The target is a SnoaL-like protein from Actinomycetes, possibly a single domain of it. Its site is built from helices and strands that mix leucines with histidines and glutamates, alongside loops carrying several arginines.

Target sequence: MNCLHRLMVSHHDHLADWLSEGKPGSFQAFLDAHDPDFSLVTVPGELLDLAALRSGLSRGGGSRPGLRIRISDMTHLIPGVCQFREQHEVDNRVVDMRIVTAVVRDGRVLGLQETARPVAED

The starting design is a 69-residue minibinder: SEEEKERAEKEFKEAIRRIKKLYKAGKLTEKEVPRLRFKEALKLDRVMRLSPRSGIVYNQRIIDKVLKE

Predicted starting complex, target first:
């Protein structure tokens, strides 16, 4: 629960700091943590590359006040590939949770696949 | 349903327009605007099943279009 866990926590902390408070250094640190060939598979099935993520997030600083993201229950499938729970909180209230698969290459996030909120929690 | 998604997006756009109008009228503080937008974004994200990471991409595209009007 070491390098991958720290990377995923740091990655999501940078995202949350940017979205909640608009910290410019957090946005750059978040972007810098991605492999140039990064892809995100969204729940609706859209494939987003790093450019699309950057474009959408660049004007979103401070757009989600009180947002926190908590990572838990990480499992390692193979070297560089993990699965974890990504819990979303607003003002200390849980508003969503997802299971995410992440692929890491050379210390950077190469891929993320998001799932919908688990049916059992509806 | 596609009807639910269309309705949710329309309501989001209307909410963004309303927030813009109130802010320009001096009835909202700079801090209140993102909180109100986020409240509306959460509603849309739930219907569209989007995370903060992917939802901000979709929401911001819509906000940008509305603010250009």

It meets the target through its second and third helices and the loop between them. Each trial makes replacements in the reference, the best binder so far. All structures and outcomes here are computed predictions about the interface, not measurements.

Quick check on R35->P + L42->I + S54->L: gain, loss, or wash? A large predicted loss. In the reference, R35 forms a salt bridge with target D91, S54 hydrogen-bonds to target E114, and L42 only grazes target V95. The variant cannot be placed reliably, but removing those polar groups and putting proline in a helix are plausible costs.

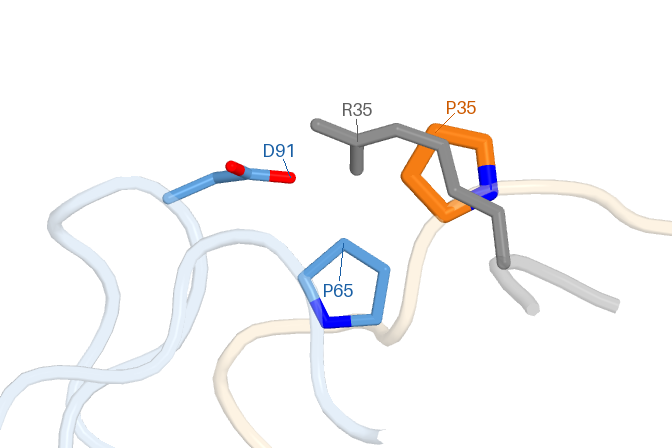
R35->P laid onto the earlier pose near target P65 and D91, with the old side chain gray, the new one orange and target residues blue. Each close-up shows one of several predicted models, with close polar atoms joined by dashes; the discussion ignores those that don't recur across predictions.

Does R49->W + S51->Y do anything to predicted binding? Yes, it weakens it. In the reference loop, R49 rests on target V43 and S51 hydrogen-bonds to target E114. Aromatic rings may be too bulky here, though the variant's placement is too uncertain to tell.

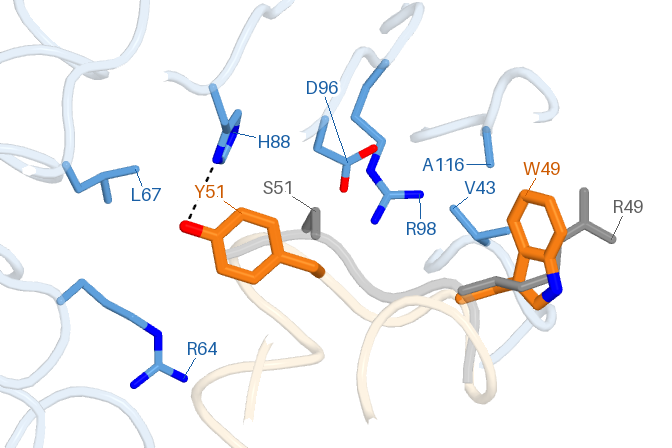
R49->W + S51->Y near target V43, H88 and R98.

Is the I56->T + V57->I variant a poorer binder than the reference? No, it is predicted to be far better, and becomes the reference. In helix 3, T56 stays against target L19 and L57 while adding a hydrogen bond to target R64. The larger I57 keeps target L53 and G56 and also reaches L57. Either the hydroxyl or the fuller packing could explain the gain.

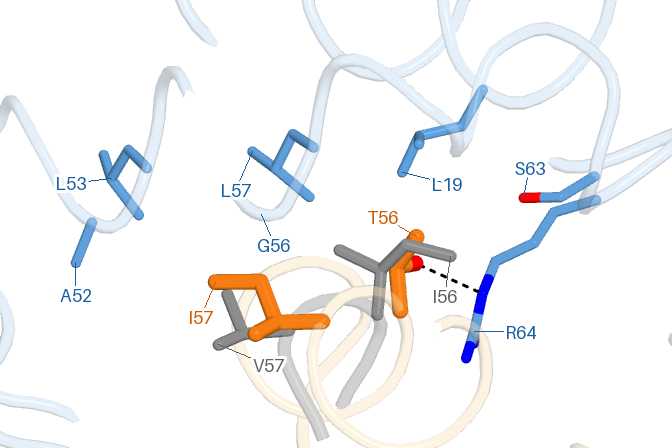
I56->T + V57->I among target L19, L53, L57 and R64.

Is it fair to say that P34->I + F38->K outperforms the reference? No, it is predicted to underperform. Both original helix 2 residues lie against target P65. I34 finds no lasting contact, K38 shifts to target G62 and S63, and binder R35 loses its salt bridge, suggesting a loosened grip on this target loop.

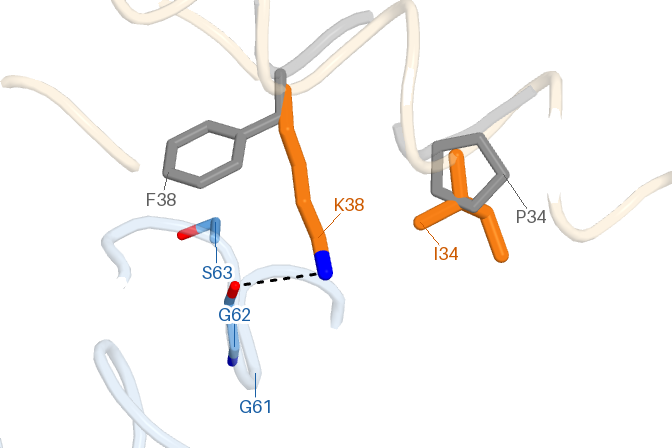
P34->I + F38->K near target G61, G62 and S63, with the old binder laid onto the new pose.

Gain, loss, or wash for D45->E + R53->D + S54->T? A large predicted loss. E45 and T54 preserve their predecessors' contacts. R53, however, formed salt bridges with target E86 and E114, whereas D53 puts a negative charge beside E114. That reversal is the likeliest cause.

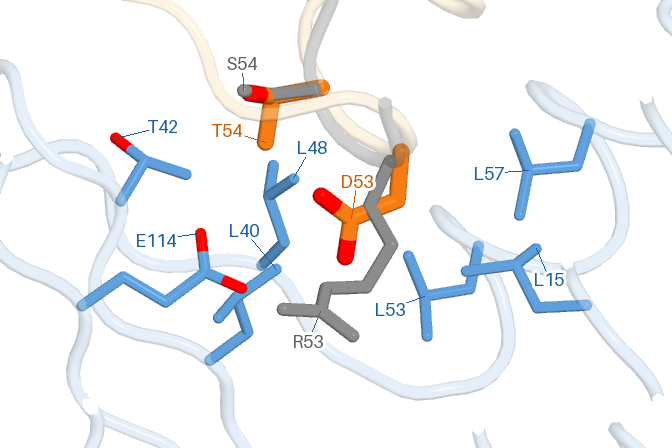
R53->D + S54->T near target L15, T42 and E114.

Does P34->A + R49->G + Y58->L + N59->S change binding at all? Yes, it strengthens predicted binding, and all four replacements carry forward. G49 trades packing against target V43 for a backbone hydrogen bond to target R98, perhaps helped by glycine's flexibility. A34 still meets target P65, while binder positions 58 and 59 make little or no contact before or after.

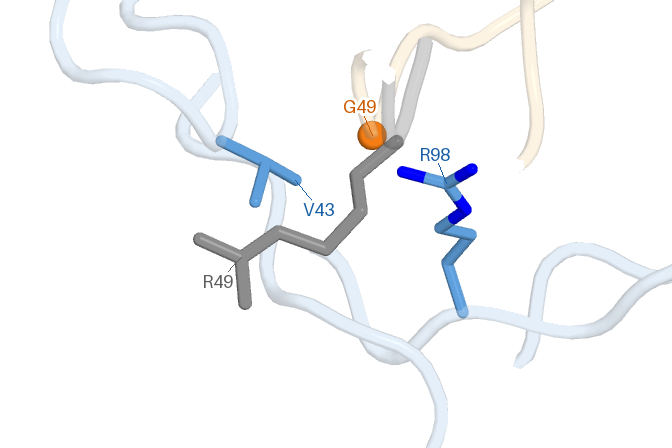
R49->G beside target V43 and R98.

Is R35->K + P52->A + Q60->F a poorer binder? No, it is predicted to be equivalent, so the reference stays. K35 loses the salt bridge to target D91, and A52 only brushes target L67 and H88, where proline sat snugly. F60 gives up a hydrogen bond but reaches target S63, and binder R61 pairs with target E46, so gains may offset losses.

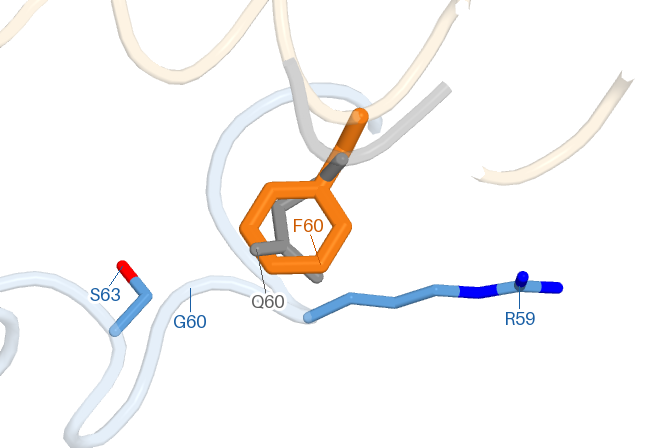
Q60->F beside target R59, G60 and S63.

Can we say that A41->M + L42->R + Q60->M outperforms the reference? Yes, in the prediction, and it becomes the new reference. M41 lies against target S63 and R64, apparently filling space that alanine could hardly reach. M60 stays on target R59 and G60 without glutamine's hydrogen bond, and binder position 42 remains marginal. The individual contributions are not separated.

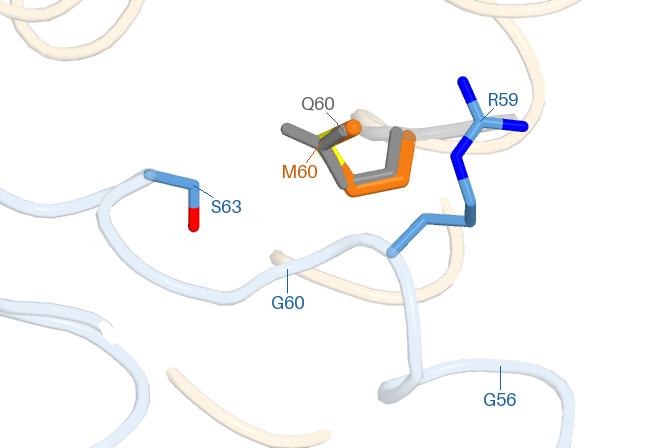
Q60->M near target G56, R59, G60 and S63.

Quick check on A34->E + L50->I + I57->W: gain, loss, or wash? A large predicted loss. I50 still touches target P44 but loses the backbone hydrogen bond to target R98. W57 leaves target L57 for L48, perhaps because it is too large for isoleucine's spot. E34, like alanine, stays peripheral.

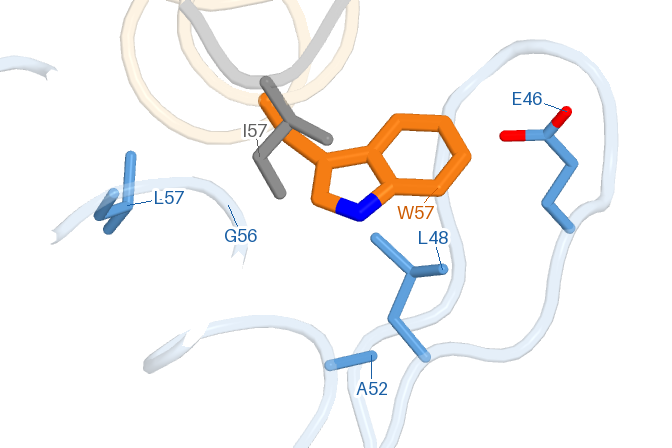
I57->W among target L48, G56 and L57.

Does R53->Q + S54->D + D64->E affect predicted binding? Yes, it weakens it sharply. Neutral Q53 loses the salt bridges to target E86 and E114, and D54 brings a negative charge near E114. Since E64 keeps the pairing with target R59, the trouble probably lies at the target's acidic patch.

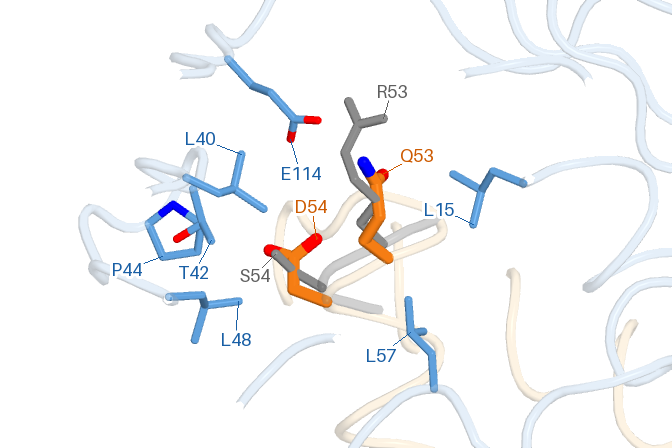
R53->Q + S54->D near target L15, T42 and E114.

Is R35->K + F38->R + M41->F + M60->E a poorer binder? Yes, it is predicted to be much poorer. K35 lets go of the target, while R38 takes over the salt bridge to target D91 but lacks phenylalanine's contact with target R64. F41 and E60 keep the same partners, so the contacts do not fully explain a drop this large.

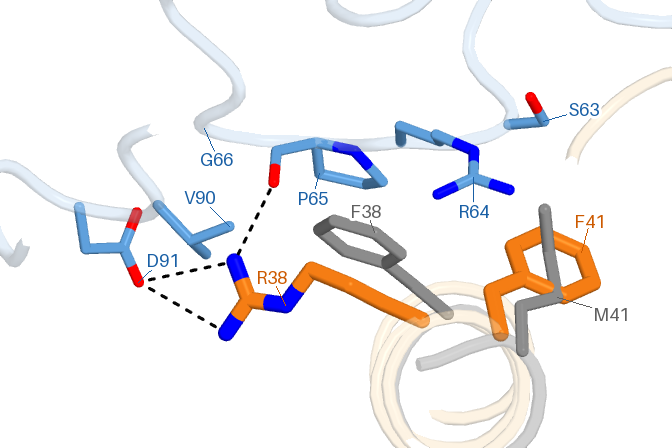
F38->R + M41->F near target R64, P65, V90 and D91.

Does R46->V + G49->S + T56->R outperform the reference? No, its predicted binding is far weaker, and no dependable pose emerges. Removing R46 should ease repulsion from target R117. However, a long, positive R56 may fit badly where threonine nestled against target leucines and bonded to target R64, and S49 may restrict the loop.

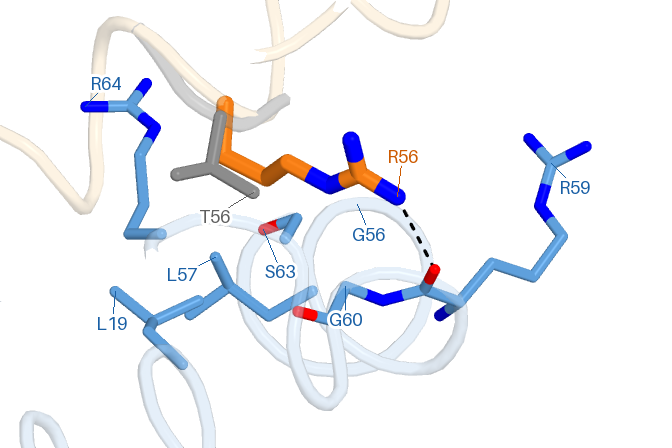
T56->R near target L19, L57 and R64.

Gain, loss, or wash for A34->I + S51->D? A predicted loss. I34 gains packing against target P65, but D51 replaces serine's hydrogen bond to target E114 with a negative charge near target E86 and E114. Repulsion probably outweighs the added contact.

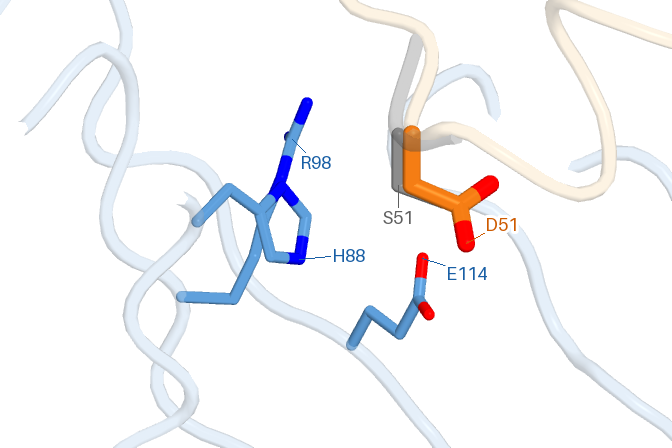
S51->D beside target H88, R98 and E114.

Does L50->W + P52->W + S54->R + D64->L do anything to binding? Not really: the prediction is neutral, and the reference stays. W52 reaches beyond proline into a pocket including target H12, L15 and I69, and R54 pairs with target E46. Meanwhile, L64 loses the salt bridge to target R59, and binder G49 and S51 lose their hydrogen bonds. These changes may cancel.

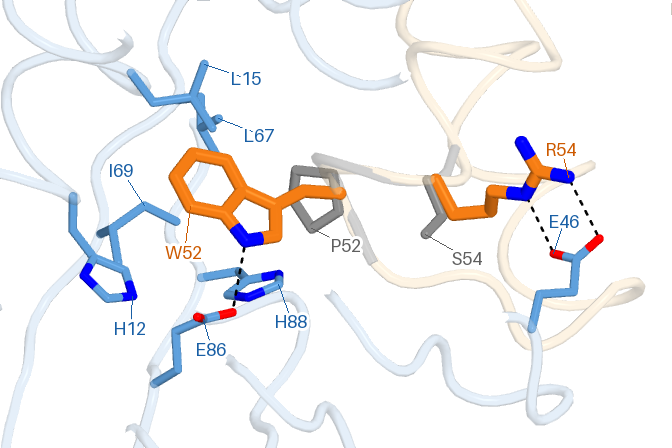
P52->W + S54->R near target H12, L15, E46, E86 and H88.

Is A34->K + R35->V + D45->E + G55->K a poorer binder? Yes, far poorer in the prediction. Valine cannot reproduce R35's salt bridge to target D91, and K55 adds bulk and positive charge where glycine skimmed target R64. Without a trustworthy pose, these remain possible explanations.

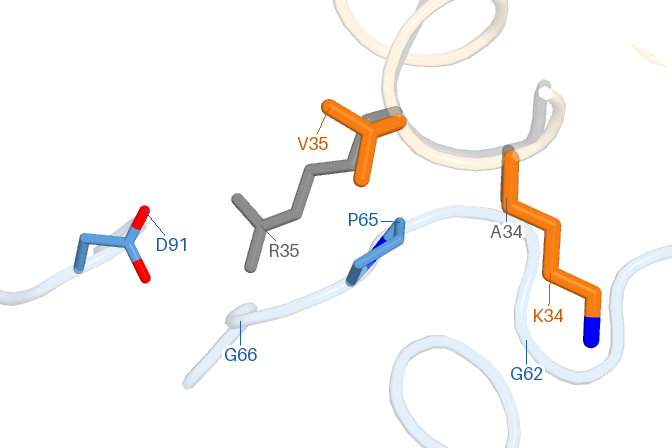
A34->K + R35->V near target G62, P65 and D91.

Is it fair to say that M48->Y + I57->F outperforms the reference? No, it is predicted to underperform. Y48 makes no stable contact, where methionine grazed target P44. F57 spreads onto target L48, A52 and L53, but binder R53 loses target L40 and binder T56 loses target L19. The ring may gain its contacts at its neighbors' expense.

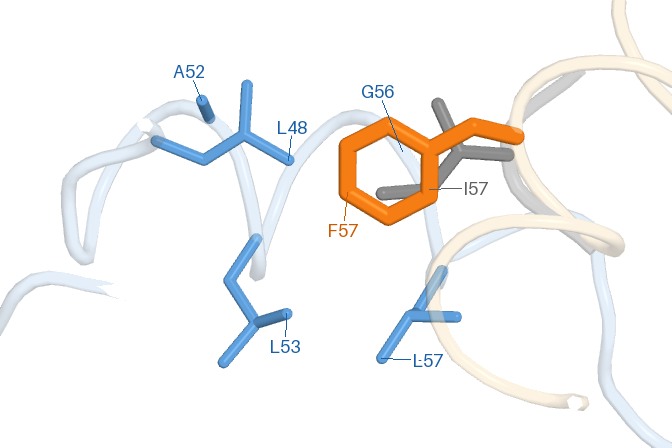
I57->F among target L48, A52, L53 and L57.

Quick check on R35->K + R53->S: gain, loss, or wash? A predicted loss. K35 drops the salt bridge to target D91. Short, neutral S53 hardly reaches target L15 and L40 and cannot form salt bridges with the target's glutamates. Either missing arginine could account for the decline.

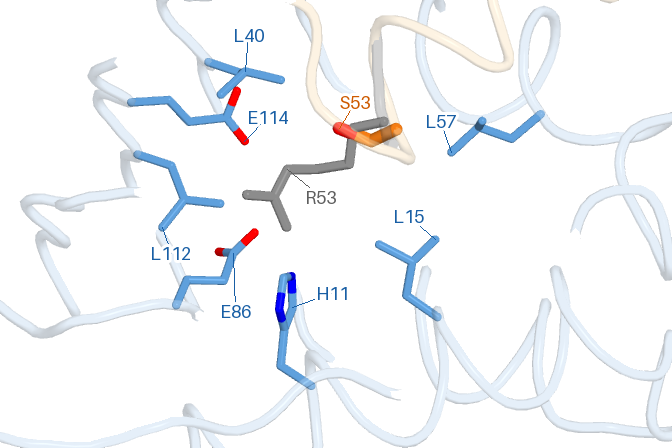
R53->S near target L15, L40, E86 and E114.

The best design overall carries P34->A + A41->M + L42->R + R49->G + I56->T + V57->I + Y58->L + N59->S + Q60->M. It is predicted to bind far better than the start, with a confidently modelled interface.

Its sequence: SEEEKERAEKEFKEAIRRIKKLYKAGKLTEKEVARLRFKEMRKLDRVMGLSPRSGTILSMRIIDKVLKE

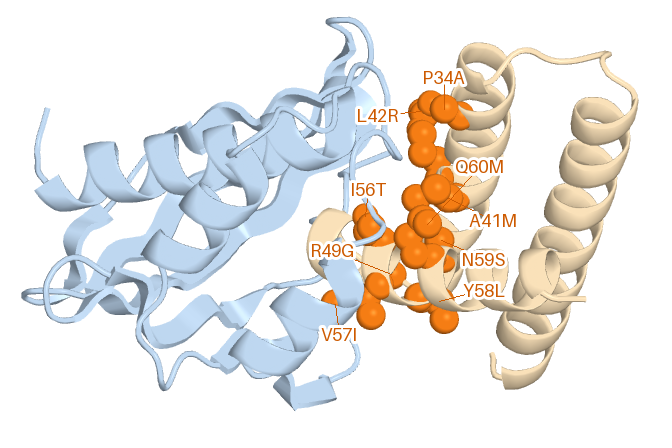
The final complex, with the target pale blue, the binder pale orange and side chains that differ from the start as orange spheres.

For this target, the predictions favor arginine at binder position 53, whose long chain lies against target L15 and L40 while its charge meets target E86 and E114. Around it they favor a small hydrogen-bonding S51, with G49 and L50 offering backbone bonds to target R98. Helix 3 does best with compact T56 and I57 against the target's leucines, and M60 and D64 alongside target R59. Helix 2 holds the target's loops through aromatic F38, flexible hydrophobic M41, and charged R35 and D45, paired with target D91 and R64 respectively.

Because the replacements come in groups, each position's preference is an inference. With that caution, the predictions favor avoiding acids at binder positions 51, 53 and 54, large rings at 57, and positive side chains at 38 and 56.